# Side-chain replacements in a nanobody against a nuclear transport factor 2 family protein

The target is a nuclear transport factor 2 family protein from Gammaproteobacteria. Its site spans helices, strands and loops, mixing aromatic and aliphatic side chains with polar groups.

Target sequence: MDESHCRHLIEHYLQAYNRFDIDAMLAVLAHNVRFENHSGGQLTMVTEGIDAFGELARQSAPLFREREQRLLELIFKDGVVLASIGWRGVFAQDIPDGPGAGTELALQGHSEFAFEDGRIVRIVDRS

Starting nanobody: QLQLVESGGGLVQAGGSLRLSCTASGFFFTMGWFRQGPGKEREFVASINSIDGKTNYADSVKGRFTISRDNAKNTLYLQMNSLKSEDTAVYYCAAGAFMPYSFYDKKDRYFYWGKGTRVTVSS

Backbone model:
Amino acid sequence: MDESHCRHLIEHYLQAYNRFDIDAMLAVLAHNVRFENHSGGQLTMVTEGIDAFGELARQSAPLFREREQRLLELIFKDGVVLASIGWRGVFAQDIPDGPGAGTELALQGHSEFAFEDGRIVRIVDRS
Amino acid sequence: QLQLVESGGGLVQAGGSLRLSCTASGFFFTMGWFRQGPGKEREFVASINSIDGKTNYADSVKGRFTISRDNAKNTLYLQMNSLKSEDTAVYYCAAGAFMPYSFYDKKDRYFYWGKGTRVTVSS
């Protein structure tokens, strides 16, 4: 699969994320997609399959009134794409002893994307 | 409404043990325990990922406390052994939702909270 196609799938996925369109996010994923989140070198979240990923995405979306994964850079190597991502979210509700509703949170990280049969089959988020 | 209800707090002598429970009214991918001592902010104690069972502990409780979960009963547990006076606090059950690039030892990653259960460790 060429770099142009890989870029298109990733941009479609991120744009769908940013507009809270879960069905559009899932449309570019393989049925057997694996998702991982790593923070500080530690695996903190994993899902296996599109149904588990969809449930994760739907439970997460209502927590923010605004969210964005901003693509900063893509590096293509050996059939895998490494993306530099700036994430931001605006809380939809108050956090006890923490930020109030409307407060912005910003995080940075990298996402690895792997592909199978014209779809995203693996997403690994690292920060 | 999603609800988290803690139980099992009480008065215990130093060196003793307690087991806290937290019943959730819905499924969560990550749950944890926080505590708040007198005049202090809530601090992280332990967390567990509901999918793979991986746990994290604050350094101050590592080796003494064990977090676990019964997914069939939607119940989170905290087994507290070798209790010390500095463990005196209100203990809160908390549930987080996934955010990309997040680490679940921060309280602002948790969106649902119980009302707490008091643990008092006497010398």

All structures and binding effects described here are computed predictions, not measurements. Numbering is sequential along each chain and follows no antibody scheme. Residues are the nanobody's unless labelled as the target's. Each variant is compared with the parent sequence, the best design up to that point.

## 1. Y104L+Y110L

Y104 rests against target T44, while Y110 grazes target I95. Predicted affinity falls with the two leucines. The variant cannot be placed reliably on the target, so it is unclear which ring is missed.

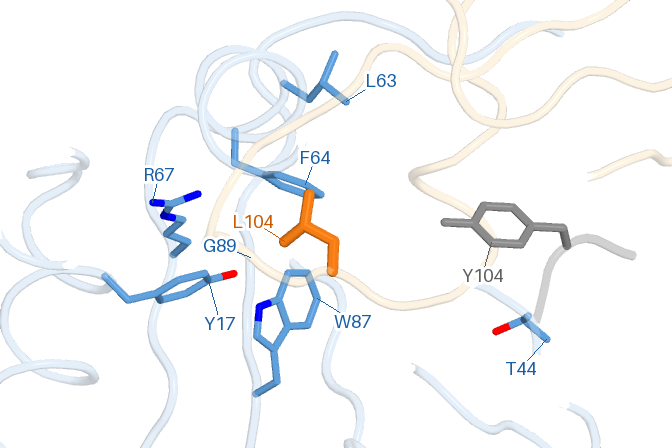
Y104L overlaid on the parent pose, with the old side chain gray, the new one orange and target residues, including T44, L63 and F64, blue. These views use one predicted model apiece and draw its polar contacts as dashes; the discussion ignores those that don't recur across predictions.

## 2. Y101F

Y101 lies against target I85, W87 and neighbouring strand residues, hydrogen bonding to target S111 and making backbone bonds with target N37 and S127. The replacement is predicted to be harmless, but brings no gain and is not kept. F101 packs similarly without the bonds to target S111 and S127, suggesting that the hydroxyl is dispensable.

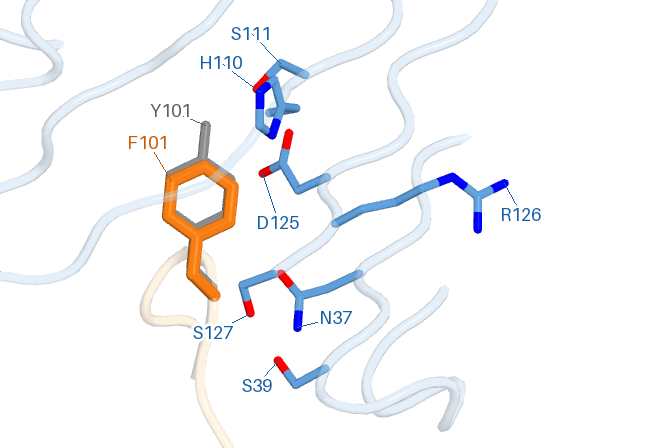
Y101F among target N37, H110, S111 and S127.

## 3. F111N

F111 sits against target L63, F91 and I95. With asparagine there, the variant is inferior by the score. No dependable pose emerges; a small polar amide probably suits this hydrophobic patch poorly.

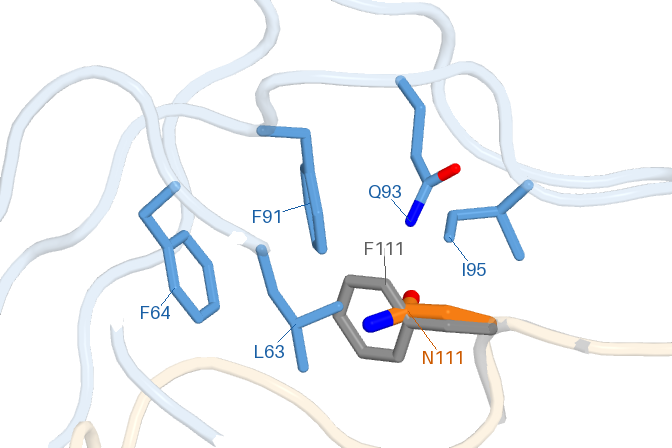
F111N overlaid on the parent pose, near target L63, F91 and I95.

## 4. F28A+D108S+F111A

F28 brushes target Q59, D108 skims target I95 and P99, and F111 covers target L63, F91 and I95. The combination is predicted to be harmful. Its placement is uncertain. Loss of the F111 ring would fit variant 3, although the other replacements may contribute.

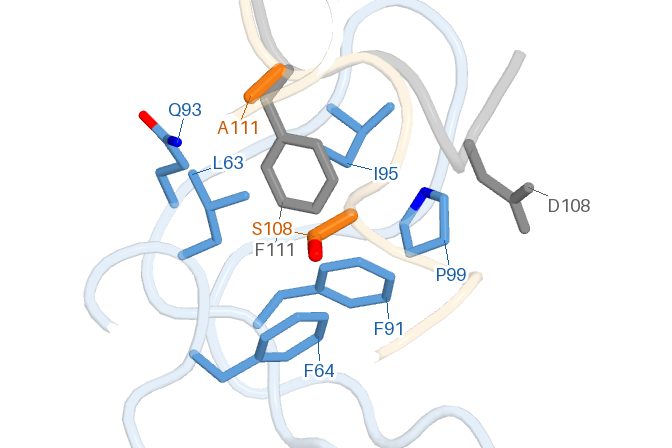
F111A+D108S overlaid on the parent pose, near target L63, F91, I95 and P99.

## 5. F98W

F98 contacts target F35, N37, M45 and L56, with a backbone hydrogen bond to target S60. Predicted affinity rises sharply, and this variant becomes the parent sequence. W98 keeps that bond and most of the packing, and also reaches target Y17, M25, F53 and A57. The larger indole probably fills this hydrophobic pocket between helices and strands more completely. Elsewhere, T30 gains a hydrogen bond to the backbone of target T44.

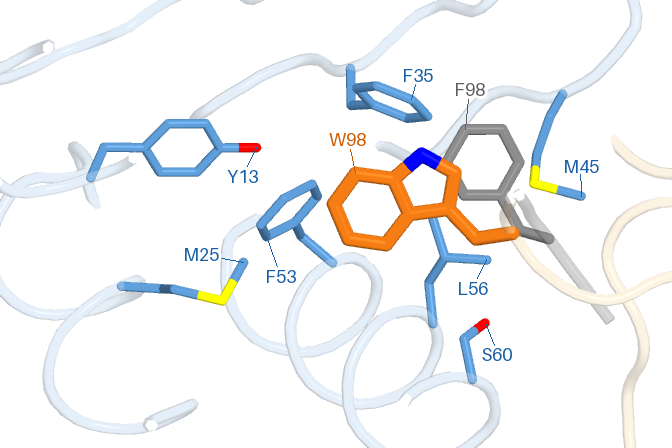
F98W among target M25, F35, F53 and L56.

## 6. I51G+K54S+A97G

I51 leans on target V46, K54 grazes target L43, and A97 lightly touches target M45, S60 and L63. Superior by the score, the variant is carried forward as the parent sequence. G51 forms a main-chain hydrogen bond with the backbone of target L43, S54 meets target Q42, and G97 remains in marginal contact. Glycine at 51 may let the backbone approach the target strand, but no replacement is isolated here.

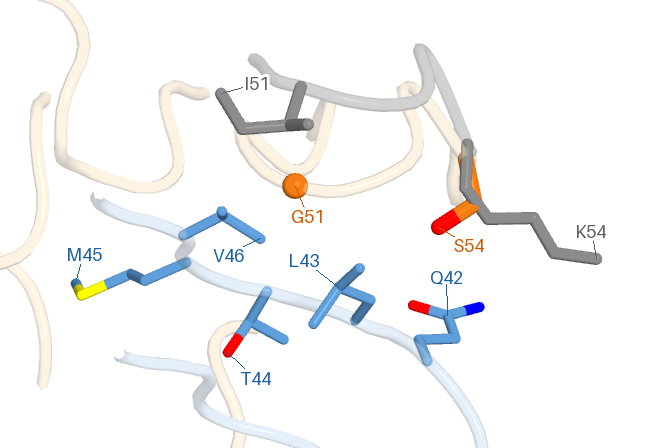
I51G+K54S beside target Q42, L43 and V46, with the old binder overlaid on the new pose.

## 7. F29G+G51I+Y101F

F29 contacts target M45, L56 and Q59, G51 bonds to target L43, and Y101 occupies the strand surface around target W87 and S111. Predicted affinity falls steeply. G29 only brushes target T44 and M45, I51 trades the backbone bond for contact with target V46, and F101 retains most of its packing. Since Y101F alone appears harmless, positions 29 and 51 are the likelier causes.

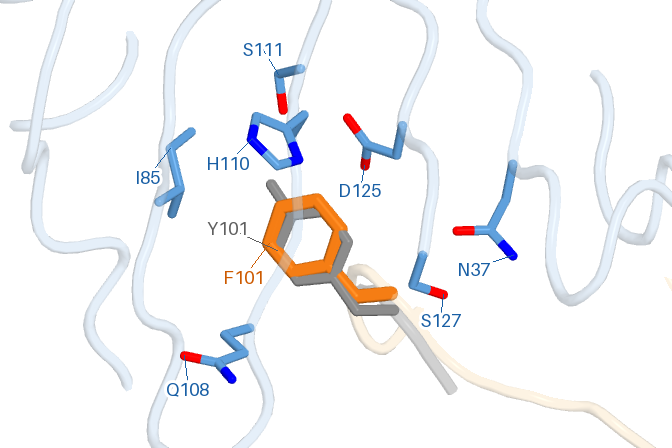
Y101F among target N37, I85, S111 and S127.

## 8. W98I+F111A

W98 fills the pocket lined by target Y17, M25, F35 and F53, while F111 contacts target L63, F64, F91 and I95. This pair is far inferior by the score. I98 lies outside the pocket, against target L63 and F64, and A111 reaches only target L63. Both side chains are still hydrophobic, so lost size and shape probably explain the result.

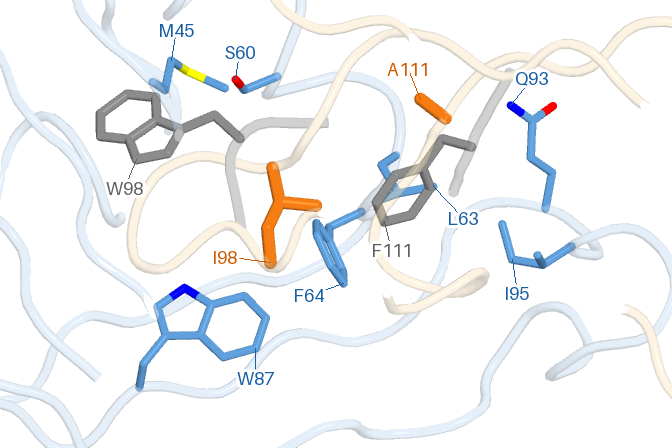
W98I+F111A near target S60, L63, F64 and I95.

## 9. F111T

F111 bridges target helix residue L63 and target loop residues F64, F91 and I95. Threonine is predicted to be very harmful. The modelled complex is unreliable, but as with asparagine, a short polar side chain seems unable to stand in for the ring.

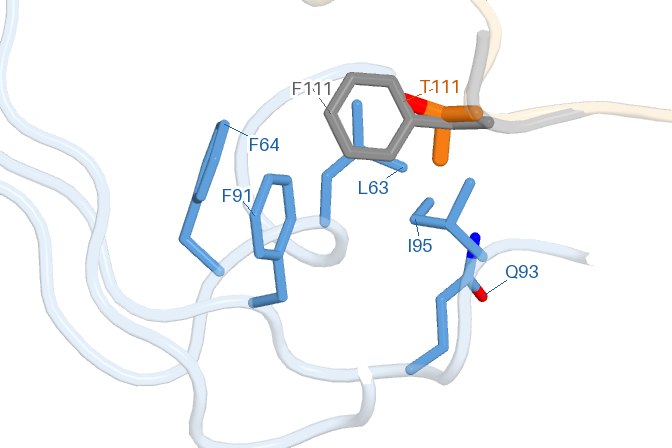
F111T overlaid on the parent pose, near target L63, F64, F91 and I95.

## 10. F29W+Y101F+R109L

F29 rests on target M45, L56 and Q59, Y101 packs along the strands and bonds to target S111, and R109 skims target L105 and L107. Together the replacements lower predicted affinity. W29 and F101 keep the same packing partners, the bond to target S111 disappears, and L109 grazes only target L105. These small shifts do not identify a cause, though variant 2 argues against Y101F.

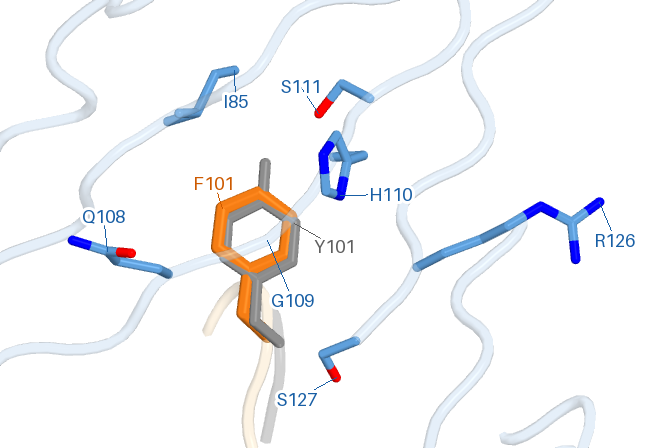
Y101F among target I85, H110, S111 and S127.

## 11. F29I+T30H+G97W

F29 lies on target M45, L56 and Q59, T30 bonds to the backbone of target T44, and G97 just reaches target M45, S60 and L63. By the score, the variant is much inferior. It has no trustworthy pose. Crowding by W97 is plausible, as is loss of the F29 packing or the T30 bond.

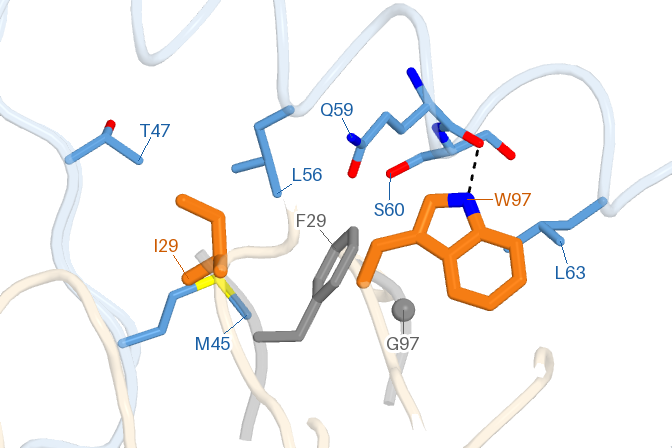
F29I+G97W near target M45, L56, S60 and L63.

## 12. N49K

N49 hydrogen bonds to target Q42 and rests against target T44. Lysine brings a large fall in predicted affinity. K49 keeps the bond but loses the packing, while Q36 and R42 lose contacts with the target loop at P96 and D97. The long, charged side chain may fit poorly beside the strand and shift the nanobody.

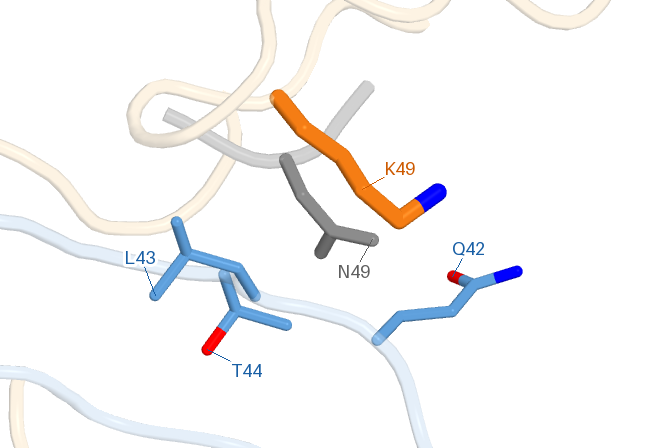
N49K beside target Q42, L43 and T44.

## 13. R109S

R109 makes only glancing contact with target L105 and L107. Its replacement is predicted to be strongly harmful. S109 has no persistent target contact, and hydrogen bonds from Q36 to target D97 and from N49 to target Q42 are lost as others form. The arginine's own contacts do not explain so large an effect; it may help shape its loop.

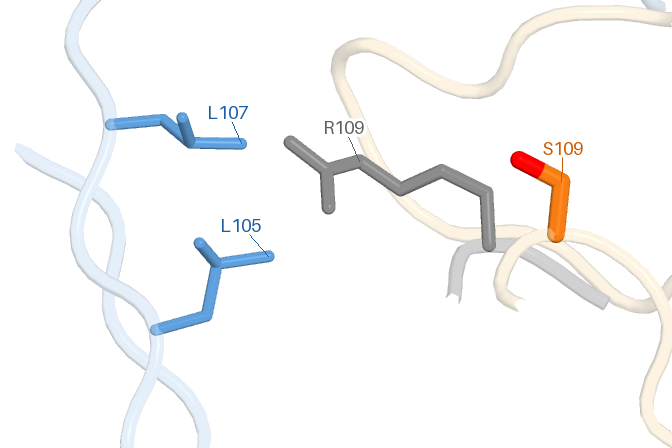
R109S near target L105 and L107.

## 14. M99V+F103S

M99 contacts target F64, W87, L105 and L107, and F103 lies on target S39 and G40. The pair is predicted to be helpful and joins the parent sequence. V99 keeps only target F64 and W87, and S103 grazes target S39. Elsewhere, F27 gains a backbone bond to target Q59 and F29 reaches target T47 and A52, while N49 and S50 lose bonds. Smaller side chains may let the nanobody settle differently, though neither replacement can be credited alone.

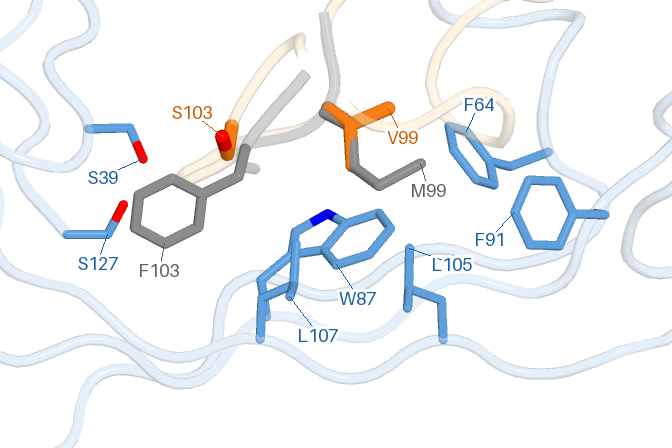
M99V+F103S near target S39, F64, W87 and L105.

## 15. V99T+P100S+S103M

V99 touches target F64 and W87, P100 sits against target Y17, Q69 and W87, and S103 brushes target S39. Predicted affinity falls greatly. No reliable pose is obtained. Hydroxyls facing a largely aromatic surface, loss of proline's rigidity and added bulk at 103 could each contribute.

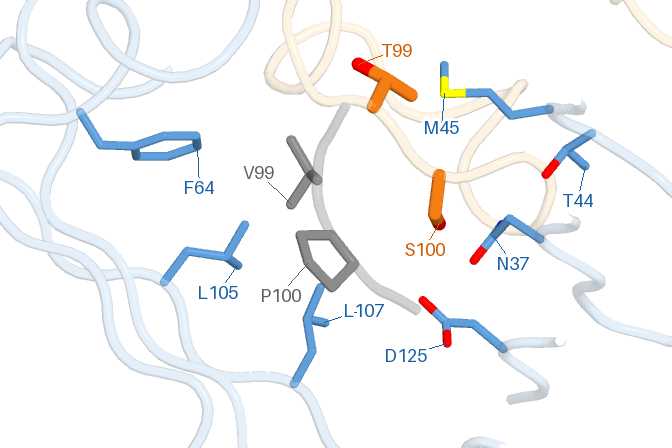
P100S+V99T overlaid on the parent pose, near target N37, M45, F64 and L107.

## 16. W98F+Y101L+S103Y

W98 occupies the pocket around target F35 and F53, Y101 lies against target I85, W87 and nearby strand residues, and S103 skims target S39. The result is far inferior by the score. Its contacts cannot be assigned with confidence. Reversing the replacement from variant 5 probably costs pocket packing, while the effects of the other two remain unresolved.

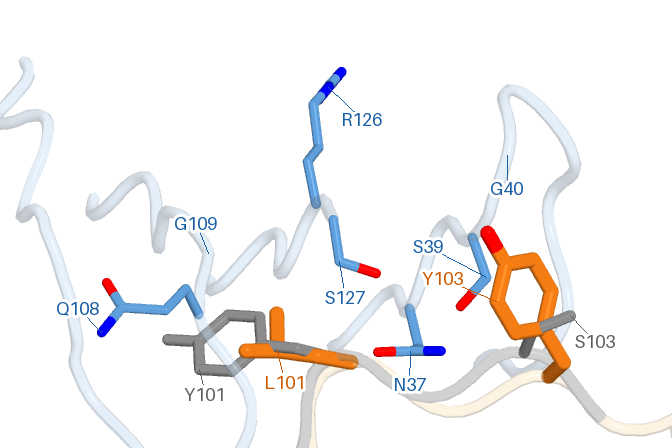
Y101L+S103Y near target N37, S39, Q108 and S127.

## What the predictions favor

The best design is variant 14, which carries I51G+K54S+A97G+F98W+M99V+F103S. It is far superior to the start by the score, and its interface is modelled with confidence.

Final sequence: QLQLVESGGGLVQAGGSLRLSCTASGFFFTMGWFRQGPGKEREFVASINSGDGSTNYADSVKGRFTISRDNAKNTLYLQMNSLKSEDTAVYYCAAGGWVPYSSYDKKDRYFYWGKGTRVTVSS

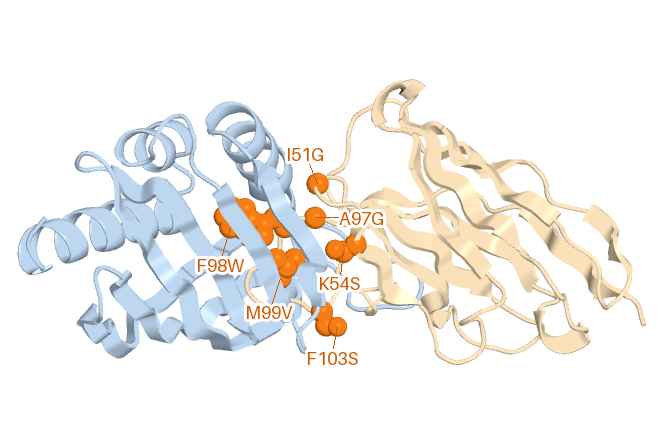
The whole final complex, with the target pale blue, the nanobody pale orange and side chains that differ from the start as orange spheres.

The predictions favor two aromatic anchors: tryptophan at 98, in the pocket around target Y17, M25, F35 and F53, and phenylalanine at 111, across target L63, F64, F91 and I95. At 101, either tyrosine or phenylalanine suits the strand surface. F29 and P100 add hydrophobic packing, although the evidence for them comes only from combined replacements.

Along the target strand from Q42 to T44, compact hydrogen-bonding residues appear preferable, most clearly asparagine over lysine at 49. Smaller side chains are favored as groups: G51 with S54 and G97, and V99 with S103. The predictions argue against shrinking residue 98, placing short polar residues at 111, introducing lysine at 49, or exchanging R109 for serine, despite how little of the target that arginine touches.